Interviewer: The target is a MarR-family DNA-binding transcriptional regulator from Alicyclobacillus: MAGEMSLEVLFEDLQKVNRALRAGSLRQGDLQITRVQWMILRTLRKRPGCPIGQLAEKLDVRPSTMSQMLDRLEKMGWIIRRISSTDSRVRTVDLTPEGERVIRAVESTWLSRLRRPFEALSEEERVQLVTLFHKLAQAIPADRGVDDPDGQAIPPDRSVDEPRGPHDFATGQGDPVDR

The starting minibinder is: MSEEKREIVEMIKEALDAFGIPRKGATLEDVGVALLEVALDKVVDIDGVAEEIYPKAGSYREFAVLLAKLVFDVEDEEEAEELIREVMEELEEA

Modelled complex:
Amino acid sequence: MAGEMSLEVLFEDLQKVNRALRAGSLRQGDLQITRVQWMILRTLRKRPGCPIGQLAEKLDVRPSTMSQMLDRLEKMGWIIRRISSTDSRVRTVDLTPEGERVIRAVESTWLSRLRRPFEALSEEERVQLVTLFHKLAQAIPADRGVDDPDGQAIPPDRSVDEPRGPHDFATGQGDPVDR
Amino acid sequence: MSEEKREIVEMIKEALDAFGIPRKGATLEDVGVALLEVALDKVVDIDGVAEEIYPKAGSYREFAVLLAKLVFDVEDEEEAEELIREVMEELEEA
């Protein structure tokens, strides 16, 4: 009981922190990027040379919609499209140096939102928080390809009798397919 | 249309603009991607969004309907479909 209540408090606090990080615009000066565009750029950082078909499947969008979004990102100078070196029938997408800069700018903005709350902790509390949170994060299984392909772990507690979510089709969006 | 629903429609318009997708002639699939952006902005826990949104749907229409249910906070699929149609009408008028 006490352990379950502590886990509930942790879950609620994680949601609160996540909401606070996400509450602001992804704008930094002249930089304007949507959350979907940011997800695309992060995917490309983790998976250089990503096939366009895999991106479309990951976002569950039609190839024509993906093409329009990639046109926009390419016009902004953040991505470049290429023919796959291993299969000339496959079109791939890579980040440009400017695309990488954009990702780092967003990450810097997120860090700045955490700075004051983090500095309100004592130095001992900061070290303990980082150590324990890293340990928790490392215990989560990798493969969350639907919204973030960077390999963040999926909680093992999804094996509980009554999962919080869909019975579903969480979907093999993370499955690597040759396209 | 309620004030809350009107605000959501403006967020959809802003998302399409940011994506570089023209409002006039926007397809159902275009609206679906804009709904994804709004859903992500409403700060639902990623796990919750993944479990309700990442699709069970066999079509882009079903995907857009699921997102509209989440974004507009409606349970009825027919109501969600009507809201999508109203959005598409608003996009043509703007």

Designer: Every structure and binding effect here is a computer prediction, not a measurement.

Interviewer: What does Ser59Asn do in the binder?

Designer: It is predicted to be tolerated. This loop serine has no steady target contact, and asparagine only grazes the target's Asp60. The starting design remains the current lead.

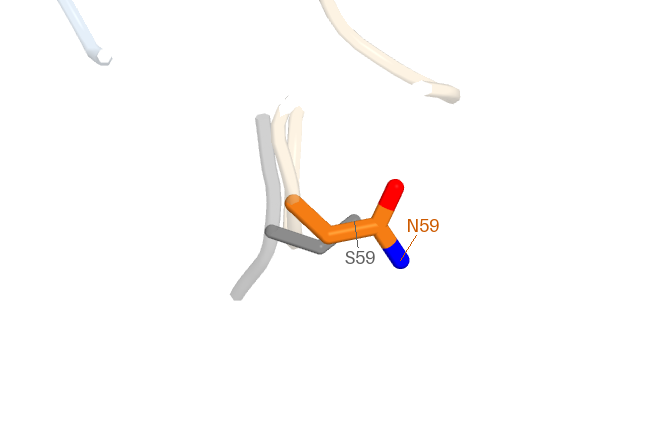
Ser59Asn, with the old side chain gray and the new one orange; target residues, blue in close-ups, are too distant to appear. Dashes in these pictures mark polar contacts in a single prediction; the text follows the consensus of the predictions, so the two can differ.

Interviewer: And Val43Tyr?

Designer: Predicted affinity is about the same. Valine in this loop brushes the target's Arg22, while the larger tyrosine finds no lasting partner, so valine stays.

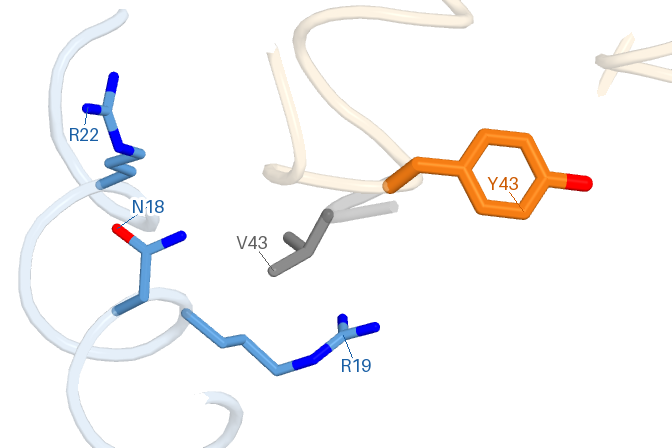
Val43Tyr with target residues Asn18, Arg19 and Arg22.

Interviewer: What about Glu51Ser with Pro55Ser?

Designer: The pair is computed to be neutral and is not kept. Neither helix 3 position holds a target contact before or after, although the binder shifts and its Ile21 meets the target's Met69.

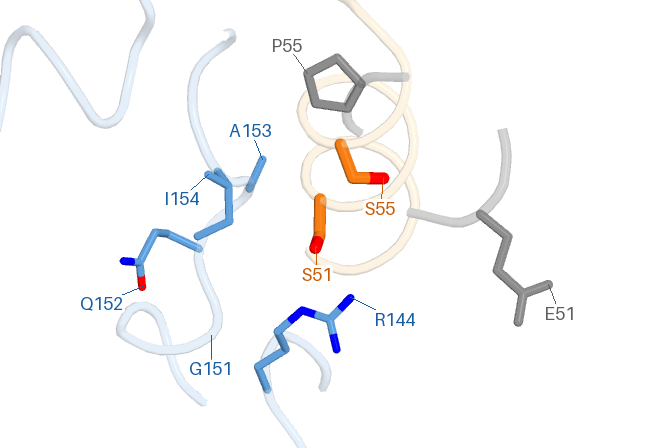
Glu51Ser and Pro55Ser, with the old binder overlaid on the new pose, and target residues including Arg144, Gln152 and Ile154.

Interviewer: How does Glu51Asp fare?

Designer: Predicted binding hardly changes. Glutamate has no steady partner, and the shorter acid just skims the target's Phe169. Binder Thr27 gains a hydrogen bond to target Arg62, but the current lead stands.

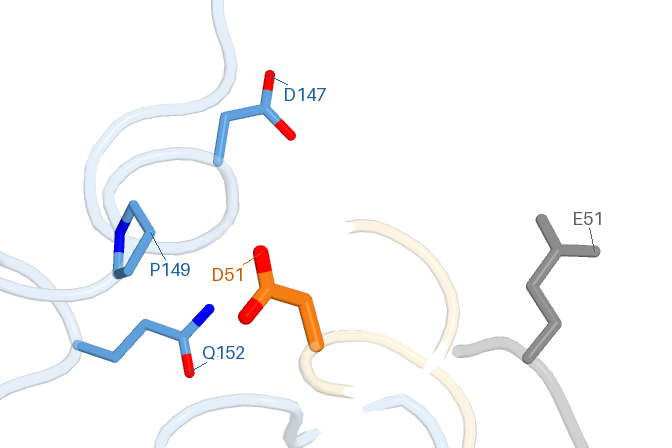
Glu51Asp, with the old binder overlaid on the new pose, and target Asp147, Pro149 and Gln152.

Interviewer: What happens with Leu36Asp and Asp45Glu?

Designer: This mutant is predicted to be severely damaging and is dropped. Leu36 in helix 2 rests against the target's Val36, whereas loop residue Asp45 has no stable contact. The mutant cannot be placed reliably, so its contacts are unknown. Putting a charge against a hydrophobic surface is a plausible cause, but neither mutation is tested alone.

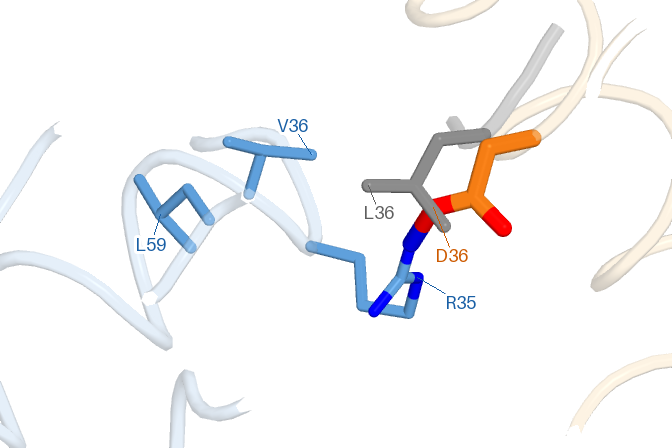
Leu36Asp with target Arg35, Val36 and Leu59.

Interviewer: And Pro55Lys?

Designer: It is predicted to leave binding much as it is. Neither side chain engages the target steadily from this helix 3 site, and proline stays.

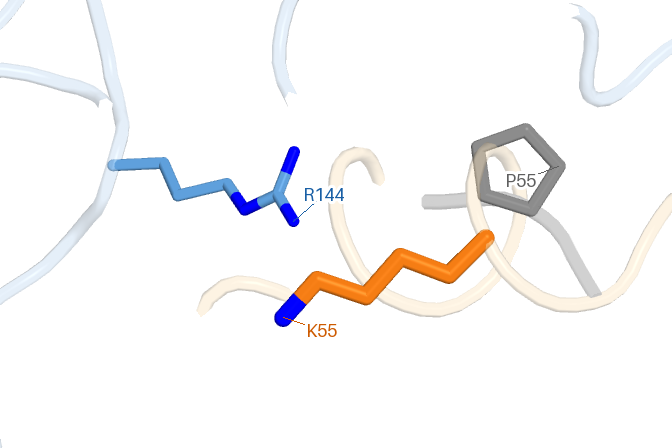
Pro55Lys, with the old binder overlaid on the new pose, and target Arg144.

Interviewer: What does Glu29Asp do?

Designer: It is predicted to strengthen binding greatly, and this mutant becomes the current lead. Glutamate in helix 2 lies against the target's Arg62 and forms a salt bridge with it. Aspartate keeps both interactions, touches target Val61, and adds hydrogen bonds to the target's Arg62 backbone and Thr65. Being one carbon shorter probably sets the carboxylate where it can accept those bonds. As the binder shifts, its Ile21 and Thr27 also settle against target Met69 and Arg62, respectively.

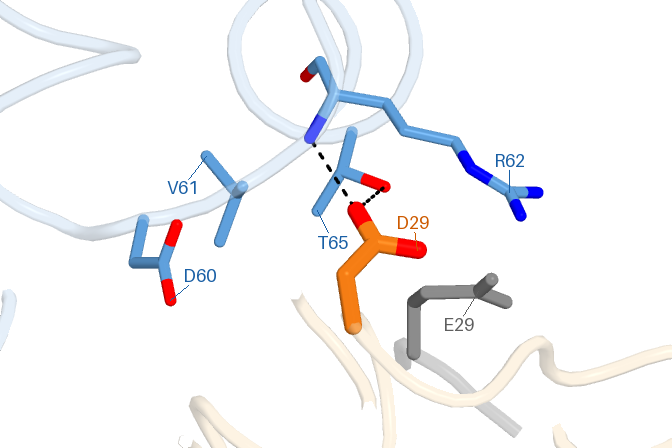
Glu29Asp with target Asp60, Val61, Arg62 and Thr65.

Interviewer: How about Leu40Thr with Gly48Gln?

Designer: Together they are predicted to be tolerated, and neither is carried forward. Threonine in helix 2 leans on the target's Arg35 as leucine does, and position 48 in helix 3 stays unengaged. Binder Thr27 and Ile46 lose their packing against target Arg62 and Arg22, at no evident net cost.

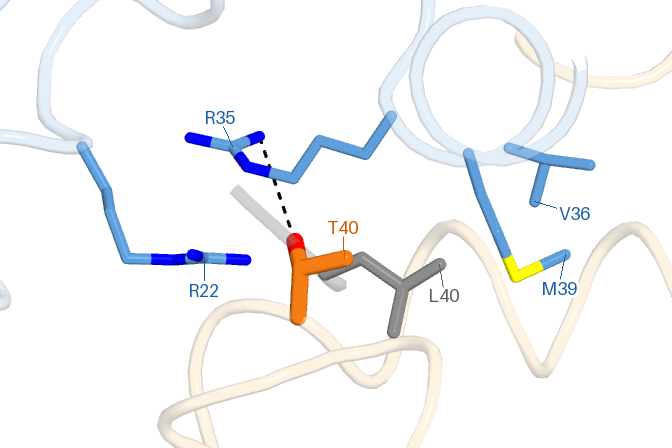
Leu40Thr with target Arg22, Arg35, Val36 and Met39.

Interviewer: And Val44Glu with Phe63Arg?

Designer: Predicted affinity is higher, so both join Asp29 in the current lead. Loop residue Val44 only brushes the target's Arg19 and Arg22, whereas glutamate forms a salt bridge with Arg19 and a backbone hydrogen bond to Arg22. In helix 4, Phe63 simply rests on the target's Asp60; arginine adds a salt bridge and a hydrogen bond to that residue's backbone.

Both mutations supply a complementary charge, which may explain the gain, though their shares cannot be separated. Elsewhere, binder Ile21 reaches target Gln68 and binder Tyr54 reaches target Asp60, while Asp29 loses its salt bridge.

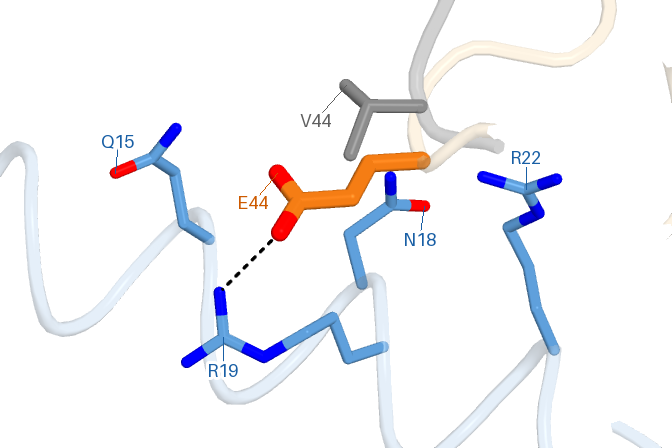
Val44Glu with target Gln15, Asn18, Arg19 and Arg22.

Interviewer: What about Phe19Ser?

Designer: It is predicted to weaken binding sharply, so phenylalanine stays. The helix 1 ring nestles against the target's Thr34, Val36 and Met69. Serine makes only glancing contacts there, probably because it is too small and polar to cover this largely hydrophobic patch. The contacts just gained by binder Ile21 and Tyr54 also disappear.

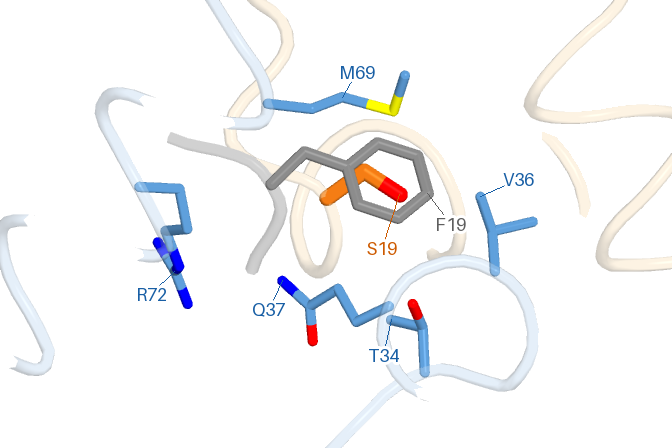
Phe19Ser with target Thr34, Val36, Gln37, Met69 and Arg72.

Interviewer: How does Glu51Asp behave in the current lead?

Designer: It is again computed to be neutral and is left out. Neither acid has a steady partner on the target.

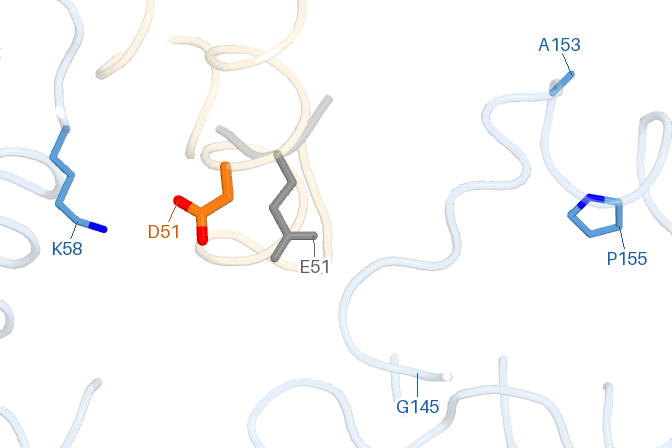
Glu51Asp with target Lys58, Gly145, Ala153 and Pro155.

Interviewer: And Ala18Asp with Asp29Glu?

Designer: The combination is computed to be unfavorable and is not adopted. Ala18 in helix 1 hydrogen-bonds through its backbone to the target's Gln37 and Arg72; aspartate keeps only the Gln37 bond and touches target Thr34. Glu29 regains the salt bridge with target Arg62 but gives up the hydrogen bonds to its backbone and to Thr65. Binder Ile21 and Arg63 lose contacts too. Either mutation could contribute.

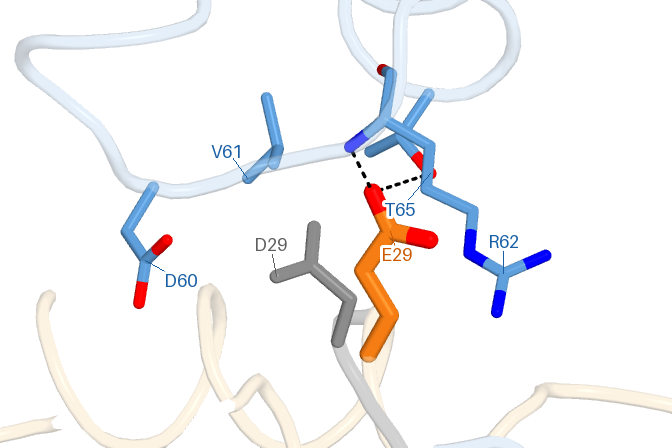
Asp29Glu with target Asp60, Val61, Arg62 and Thr65.

Interviewer: What does Leu40Glu do?

Designer: Predicted affinity is essentially unchanged, so leucine remains. Glutamate preserves the packing against target Arg35 and adds a salt bridge and a backbone hydrogen bond to target Arg22. Binder Ile46 gains contact with target Phe11 and Leu14, while binder Glu51 approaches the like-charged target Asp147. That repulsion might offset the gains, but the contacts give no clear explanation.

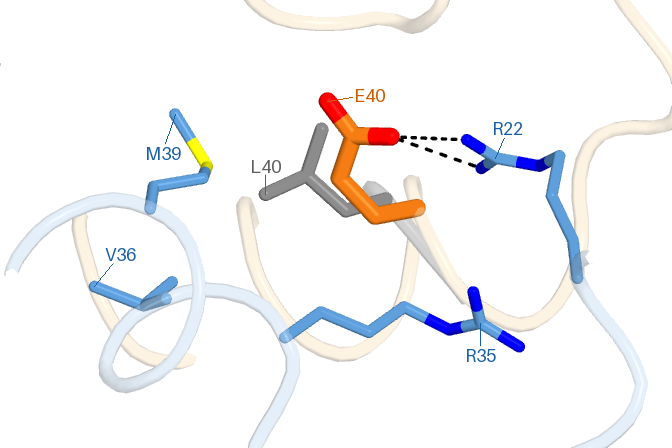
Leu40Glu with target Arg22, Arg35, Val36 and Met39.

Interviewer: What happens with Asp29Glu and Arg63Phe?

Designer: Predicted affinity is much lower, and the current lead stands. Glu29 again trades the hydrogen bonds to the target's Arg62 backbone and Thr65 for a salt bridge. Phe63 still touches target Asp60 but cannot supply arginine's salt bridge or hydrogen bond. Losing polar anchors at both positions probably accounts for the drop.

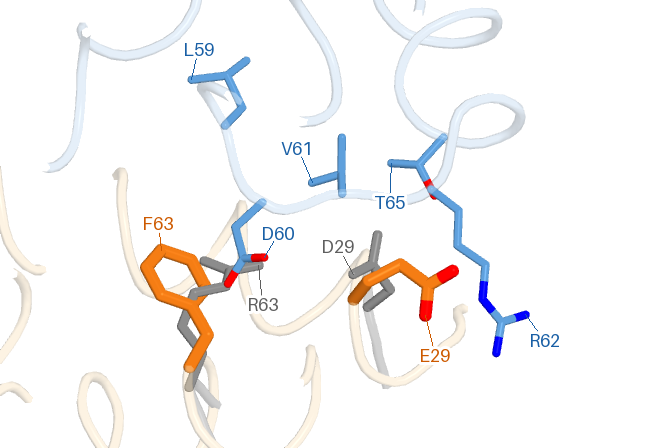
Asp29Glu and Arg63Phe with target Leu59, Asp60, Val61, Arg62 and Thr65.

Interviewer: And Asp30Gln?

Designer: This mutation is predicted to be advantageous and enters the current lead. Aspartate in helix 2 hydrogen-bonds to the target's Thr65. Glutamine keeps that bond, packs against Thr65 and also bonds to target Gln68, plausibly because it is longer and its amide can both donate and accept. Binder Asp29 recovers its salt bridge, although Ile21 leaves target Gln68 and Arg63 loses its bond to the target's Asp60 backbone.

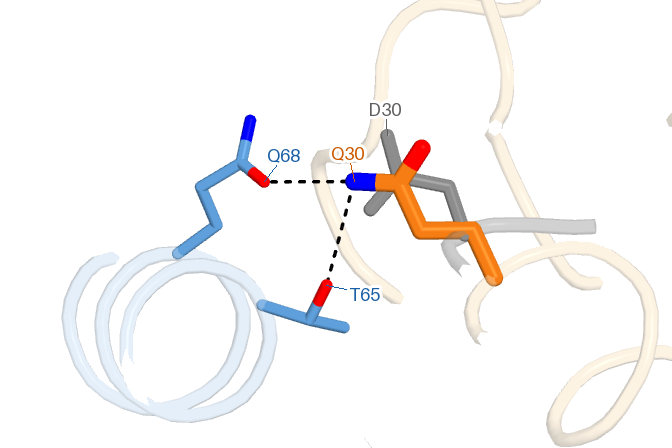
Asp30Gln with target Thr65 and Gln68.

Interviewer: What does Asp29Glu do on its own here?

Designer: It is predicted to be tolerated, with no clear gain, so aspartate stays. With Gln30 alongside, glutamate keeps the salt bridge and the hydrogen bonds to the target's Arg62 backbone and Thr65, bonds it lacks in the earlier mutants. This suggests that making them matters more than side-chain length itself. The binder also shifts, gaining contacts with target Pro155 and Arg158 while losing some packing on target Val61.

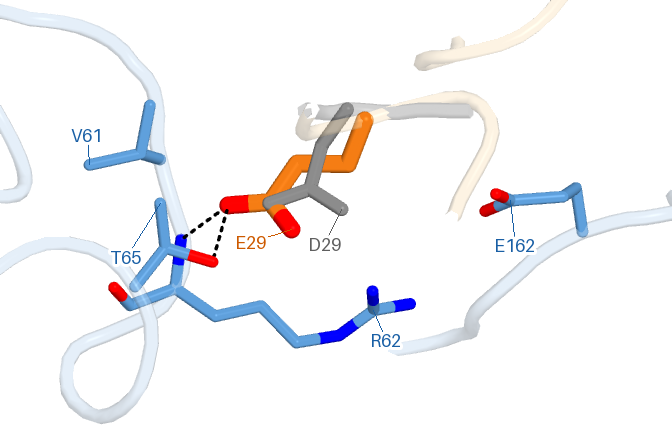
Asp29Glu, with the old binder overlaid on the new pose, and target Val61, Arg62, Thr65 and Glu162.

Interviewer: Which design is best overall?

Designer: The one carrying Glu29Asp, Asp30Gln, Val44Glu and Phe63Arg. Its predicted affinity is far higher than the starting design's, and its interface is modelled with confidence. Its sequence is: MSEEKREIVEMIKEALDAFGIPRKGATLDQVGVALLEVALDKVEDIDGVAEEIYPKAGSYRERAVLLAKLVFDVEDEEEAEELIREVMEELEEA

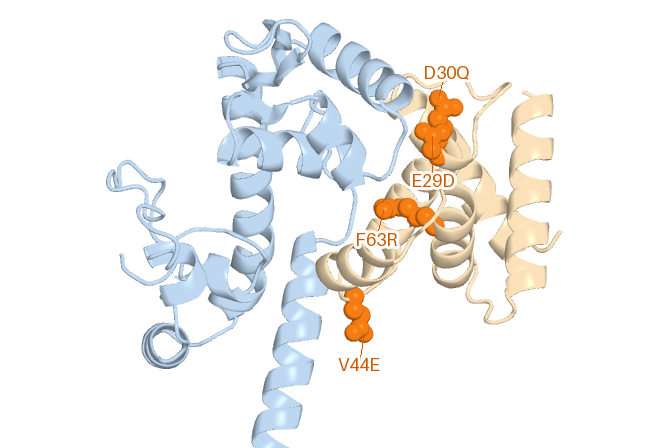
The final complex, with the target pale blue, the binder pale orange and side chains that differ from the start as orange spheres.

Interviewer: What does this target want from a binder?

Designer: The predictions favor a hydrophobic center flanked by well-placed polar groups. Binder Phe19, Ile21, Val33 and Leu36 cover the patch around target Val36 and Met69. Position 29 suits an acid that hydrogen-bonds to the target's Arg62 backbone and Thr65, which aspartate does most consistently, and position 30 suits glutamine reaching target Thr65 and Gln68.

Complementary charges are favored as a pair: binder Glu44 facing target Arg19, and binder Arg63 facing target Asp60. Binder Glu37 and Asp41 engage target Arg35, and binder Tyr60 lies along the target's Asp60 to Arg62 loop, although no mutant tests those three.

The predictions argue against a small polar residue at binder position 19 and, less certainly because the mutations come paired, against aspartate at 18 or 36 and phenylalanine at 63. The substitutions tried at 40, 43, 48, 51, 55 and 59 make little predicted difference.